Interviewer: The target is a phage DNA packaging protein: MSMAVTGLITLEEAKAYLRIDGNEEDDLIARLIASSERLCLDTLRKEEPEETAAFKMAVLFSVAYLYEHREDADYHNLLLTLRSLLFGERKEAF

The starting nanobody is: QVQLVESGGGSVQAGGSLRLSCAASGNTFSVMLYGWFRQGPGKEREGVASIYTRRGSTYYTDSVKGRFTISQDNAKNTIYLQMNSLKPEDTAMYFCAGFVGGRGSSRRGTAAPYWGRGTQVTVSS

Predicted structure:
């Protein structure tokens, strides 16, 4: 059963984003959500998640990226992308 | 490296539709995520929709789900935002952004996002 009120990105939201219908990878996807939220929080230097579209986009992007590149992930480029997504609202004065 | 040009903005009555286009040129293979963002009068810029280029996975902020559709046409290197059932609160400057991060990134130390200059959408009641 989906619990949309648990955390900012639920398992069901991530599965929809990944276009996955089955439950066989639920444990993996849950771990990717947790890892991706930690990466985003670390990038923001915060202890608590934010309820913004930018934060949710960044977490979902990270989940999708890591789902696709588990063994050969480019963490440098991932973190640069996450920083850009998370701080884009503050960089408009280019 | 990557240039983004938005078009398709304009004025429309509530309930109407518009389709925004974001023409991408340059090293577009390096873009992993395209997003639409908007900034309304007196408000901060907010994310609206995004598409992950590798799988076509989409995200929508809650206020536009069911009304807006993001898509891409790889042959034209263009990202679209189809906006239906428009409301006055959708009035904003809409920006296209491209986020680089893959094996195609060739610039040393640079993975900065690319932004277009925006296209205005005005929805009157």

Designer: All structures and outcomes here are computed predictions, untested by experiment.

Interviewer: The binder's Tyr52, numbered sequentially, sits in CDR2 against target Phe61, Ala64 and Glu68, hydrogen-bonding to the last. Might the Y52T variant bind more poorly?

Designer: Yes, poorer binding is expected. No reliable pose emerges, but threonine is probably too short to replace the ring.

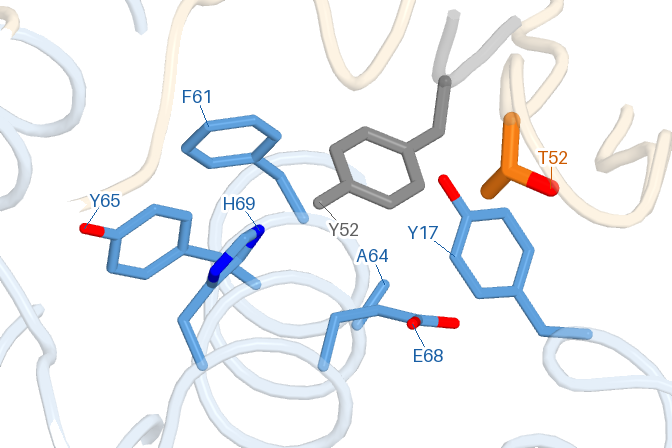
Y52T near target Phe61, Ala64 and Glu68, with the old side chain gray, the new one orange and target residues blue. Each close-up shows one of several predicted models, with close polar atoms joined by dashes; the discussion ignores those that don't recur across predictions.

Interviewer: What about Y52F, which keeps the ring lying against those residues? Is it worth it?

Designer: Probably not; binding is predicted to fall, and the binder's placement becomes uncertain. Only the hydroxyl is removed, which suggests that its hydrogen bond to target Glu68 matters.

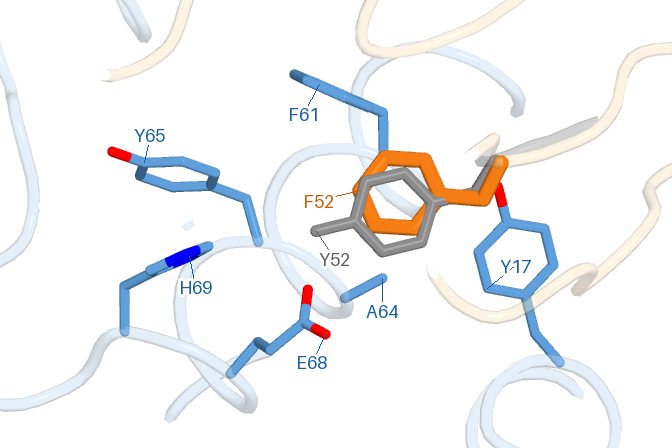
Y52F laid onto the template's pose, near target Phe61, Ala64 and Glu68.

Interviewer: Is Y52E, with an acid replacing that same tyrosine, a stronger binder than the template?

Designer: No, it is predicted to be weaker, with no dependable pose. Glutamate lacks the aromatic surface and may repel target Glu68.

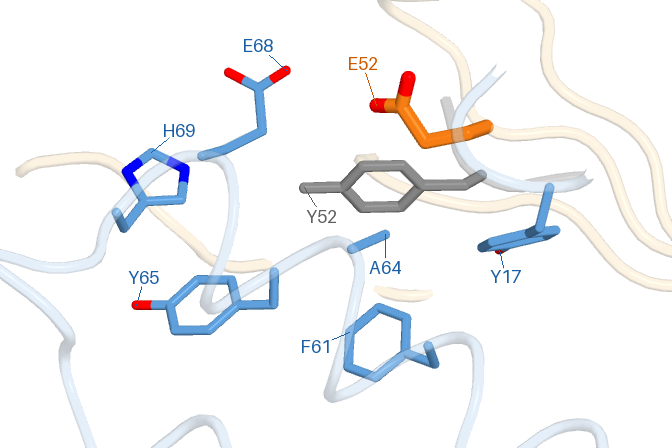
Y52E beside target Phe61, Tyr65 and Glu68.

Interviewer: In the binder's CDR1, Met32 rests on target Phe61 and Tyr65. Would you expect M32F to weaken binding?

Designer: Yes, it should bind less well. The modelled pose is doubtful, but a rigid ring may fit these aromatics less easily than flexible methionine.

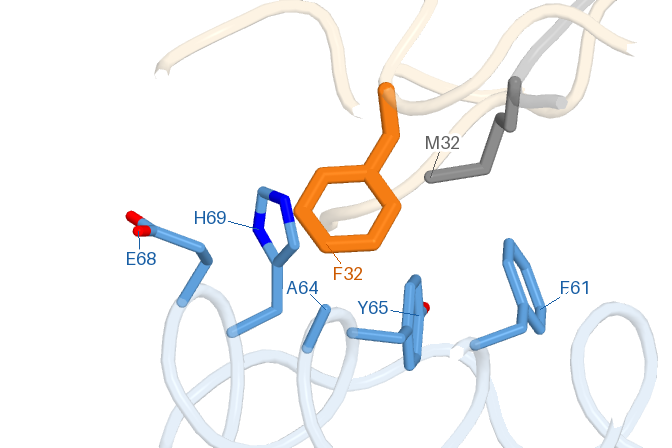
M32F beside target Phe61, Ala64 and Tyr65.

Interviewer: Ser57 in CDR2 touches target Tyr17 and hydrogen-bonds to its backbone. Is S57V worth making?

Designer: Probably not; a large drop in binding is predicted, without a settled pose. Valine's side chain cannot make that bond, and its branching may crowd the target backbone.

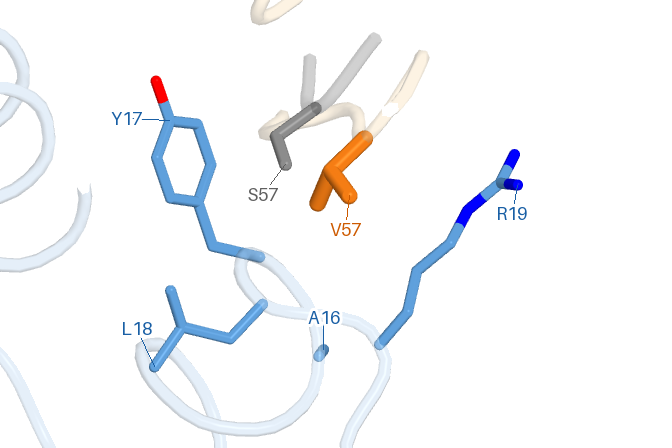
S57V beside target Ala16, Tyr17, Leu18 and Arg19.

Interviewer: Ala112 in CDR3 only grazes target Ser84. Does A112L bind more strongly than the template?

Designer: No, it is computed to bind more weakly. Leucine may need more room than is available, though the pose is too uncertain to show that.

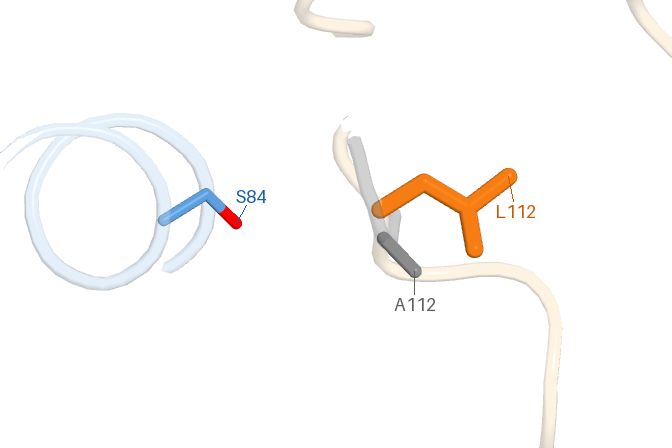
A112L laid onto the template's pose, near target Ser84.

Interviewer: Arg54 in CDR2 makes only glancing contact with target Glu68. Might R54I bind more poorly?

Designer: No; predicted binding is similar. Isoleucine packs against target Glu68, while binder Tyr52 stops doing so and binder Arg45 loses its salt bridge to target Glu92. These changes may cancel, and the template keeps arginine.

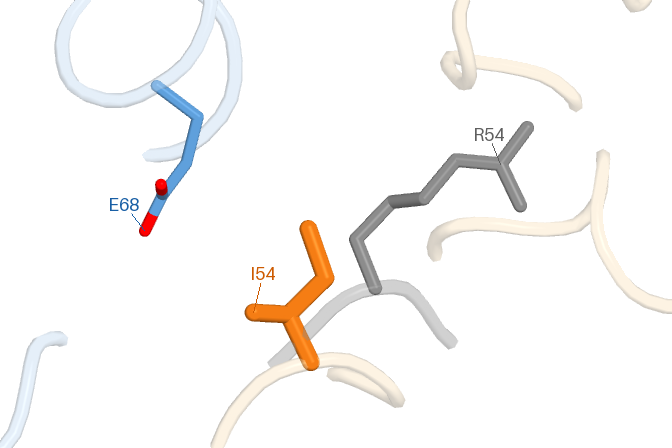
R54I beside target Glu68.

Interviewer: Back at binder Tyr52, which meets target Phe61, Ala64 and Glu68, is Y52V worthwhile?

Designer: Probably not; binding is predicted to decline, and no clear pose forms. Taken together, the substitutions here suggest that both the ring and its hydroxyl are needed.

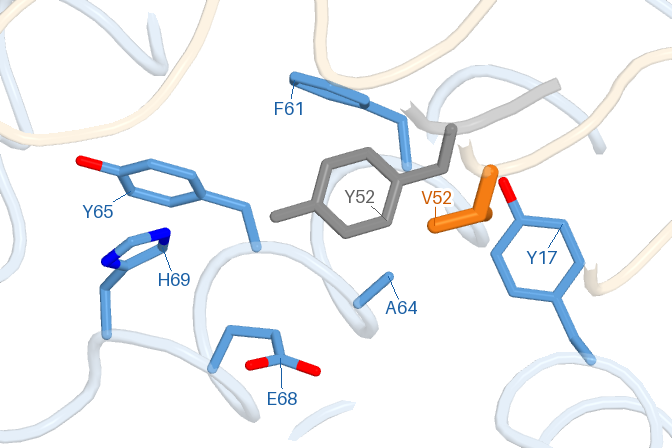
Y52V beside target Phe61, Ala64 and Glu68.

Interviewer: Ser50 in CDR2 lies against target Met57. Is S50R stronger than the template?

Designer: No, it is predicted to be far weaker and cannot be placed reliably. A long, charged side chain probably fits badly against this nonpolar residue. The starting design remains the template.

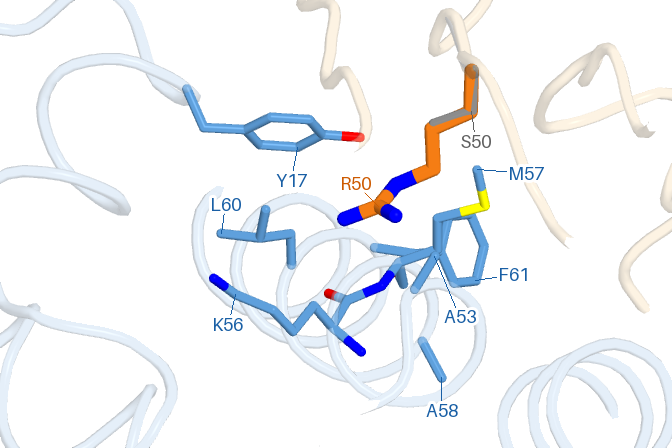
S50R laid onto the template's pose, near target Met57, Leu60 and Phe61.

Interviewer: Ala111 in CDR3 contacts target Leu80. Should we expect poorer binding from A111Y?

Designer: No; much better binding is expected, and this becomes the template. The pose shifts, with tyrosine covering target Leu80, Arg83 and Ser84 and its backbone hydrogen-bonding to Ser84. Binder Met32 gains target Thr81 and binder Pro113 gains target Gly88, although binder Arg45 loses its salt bridge. The ring probably helps by covering helix surface that alanine cannot reach.

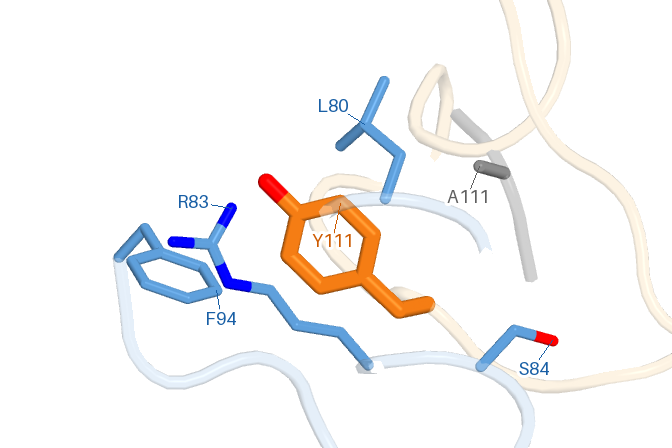
A111Y near target Leu80, Arg83 and Ser84, with the earlier binder laid onto the new pose.

Interviewer: Binder Ala112 now brushes target Ser84 and Arg90. Is A112G worth it?

Designer: Probably not; binding is predicted to fall sharply. Glycine makes no lasting contact, and the pose moves. Binder Met32, Tyr52 and Arg55 trade target Thr81, Phe61 and Glu68 for Ala64, Tyr17 and Arg19, respectively. Alanine stays, and may suit this spot by restraining the loop without leucine's bulk.

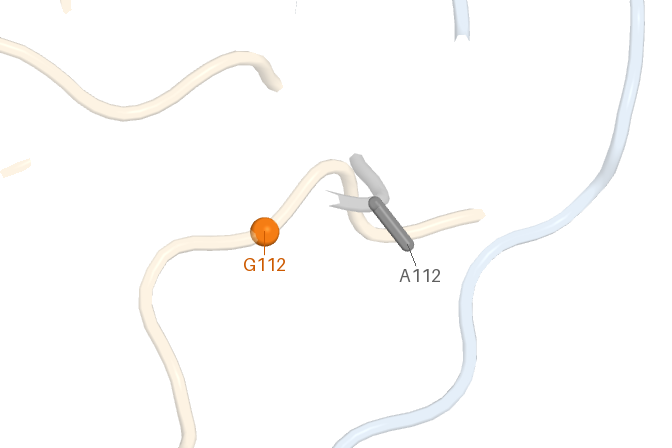
A112G with the earlier binder laid onto the new pose and no target residue near enough to draw.

Interviewer: Next along CDR3, Pro113 rests on target Gly88. Is P113S a stronger binder than the template?

Designer: Yes, it is predicted to be stronger, and it joins A111Y in the template. Serine hydrogen-bonds to target Ser84, and the pose shifts again. Binder Val100 packs against target Phe94, binder Thr110 pairs with that residue backbone to backbone, and binder Tyr52 reaches target Tyr17. Binder Met32 and Tyr111 let go of target Thr81 and Arg83, respectively. The new hydroxyl and a freer backbone may both help the loop settle.

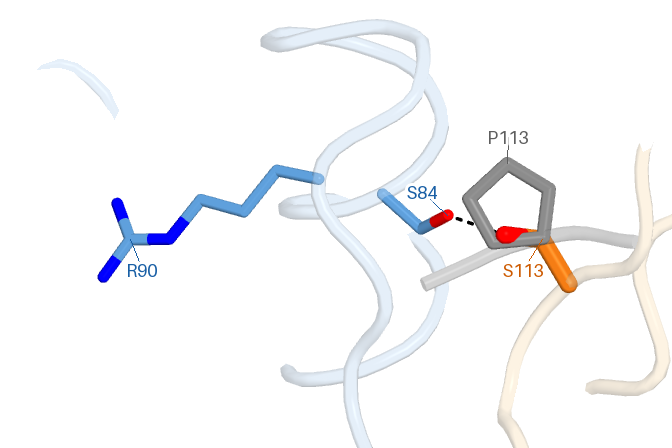
P113S near target Ser84 and Arg90, with the earlier binder laid onto the new pose.

Interviewer: Binder Ser57 still touches target Tyr17 and bonds to its backbone. Might S57G bind more poorly?

Designer: No; it is expected to bind better, so the template takes this substitution too. Glycine only skims target Ala16, Tyr17 and Arg19. Binder Met32, Tyr52 and Arg55 gain packing with target Ala64, Leu18 and Arg19, respectively. In exchange, binder Leu33 leaves target Leu85, binder Tyr52 leaves target Phe61, and binder Arg55 loses a salt bridge to target Glu68. Considering valine's result, small size or backbone freedom seems to matter more here than serine's hydrogen bond.

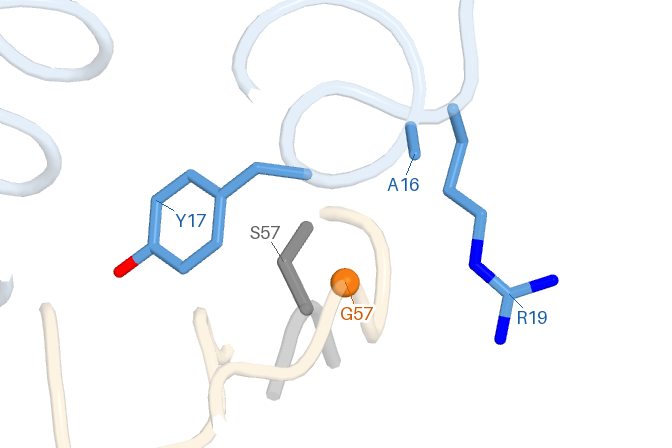
S57G beside target Ala16, Tyr17 and Arg19.

Interviewer: Gly102 in CDR3 has no consistent contact with the target. Is G102I worth making?

Designer: Not for binding; little change is expected, so glycine stays. Isoleucine touches target Phe94, and its backbone hydrogen-bonds to target Tyr65. Binder Tyr59 and Arg103 also pick up target Tyr17 and Asp74, respectively. These added contacts do not explain the lack of gain.

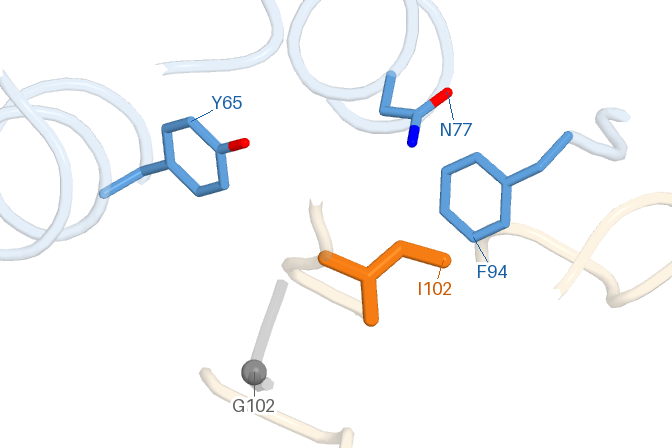
G102I near target Tyr65, Asn77 and Phe94, with the earlier binder laid onto the new pose.

Interviewer: Its neighbor in the binder, Gly101, lightly touches target Phe61, Tyr65 and His69. Is G101P stronger than the template?

Designer: No, it is modelled as far weaker. Proline packs against target Phe61, binder Arg45 bonds to the backbone of target Gly88, and binder Tyr59 meets target Tyr17. However, binder Met32, Tyr52 and Val100 lose target Ala64, Leu18 and Phe94, respectively. Proline may prevent a loop shape that glycine allows.

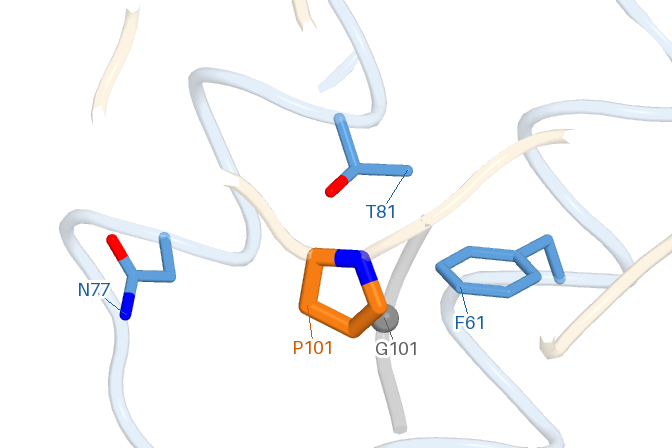
G101P near target Phe61, Asn77 and Thr81, with the earlier binder laid onto the new pose.

Interviewer: Tyr59 in CDR2 spans target Ala53, Lys56, Met57 and Leu60. Would you expect Y59K to bind less well?

Designer: Yes, much poorer binding is expected, with no trustworthy pose. Lysine probably cannot cover this largely nonpolar helix face as the ring does, and target Lys56 may repel it.

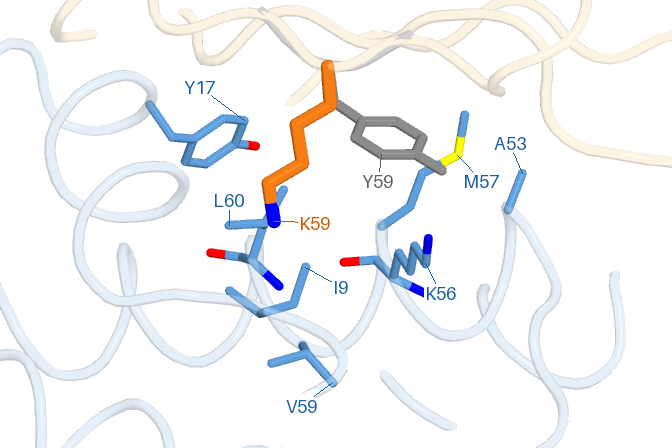
Y59K laid onto the template's pose, near target Ala53, Lys56, Met57 and Leu60.

Interviewer: Which design comes out best overall?

Designer: The S57G/A111Y/P113S variant, which has a confidently modelled interface and is predicted to bind far better than the start: QVQLVESGGGSVQAGGSLRLSCAASGNTFSVMLYGWFRQGPGKEREGVASIYTRRGGTYYTDSVKGRFTISQDNAKNTIYLQMNSLKPEDTAMYFCAGFVGGRGSSRRGTYASYWGRGTQVTVSS

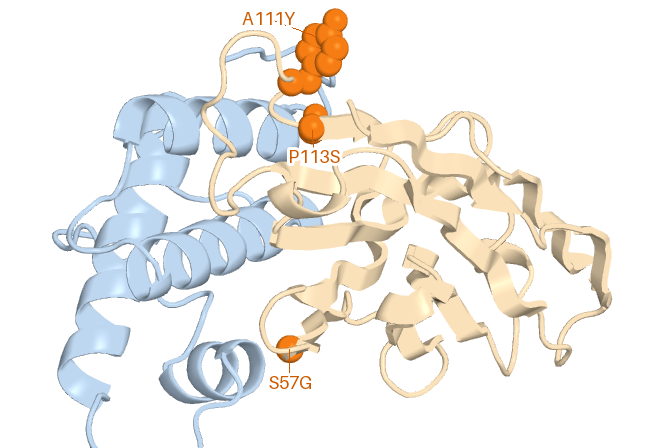
The final complex, with the target pale blue, the binder pale orange and the substituted side chains as orange spheres.

Interviewer: So what does this target want from a binder?

Designer: The predictions favor aromatic and nonpolar cover for its helices. Binder Tyr59 lies across target Met57 and Leu60, while binder Met32, Leu33 and Phe99 gather around target Phe61. Binder position 52 favors tyrosine, whose ring supplies packing while its hydroxyl bonds to target Glu68. Nearby, small binder residues fare best: serine at 50 and glycine at 57.

In CDR3, they favor glycine at 101, tyrosine at 111, alanine at 112 and a serine at 113 that bonds to target Ser84. This stretch changes partners as the pose moves. In the final model, binder Tyr111 rests on target Lys91 and Ala93, and binder Ala112 nestles among target Leu80, Thr81, Glu92 and Phe94.

On the binder, the predictions argue against long, charged side chains at 50 and 59, replacing Tyr52, phenylalanine at 32, added bulk at 57 or 112, glycine at 112 and proline at 101.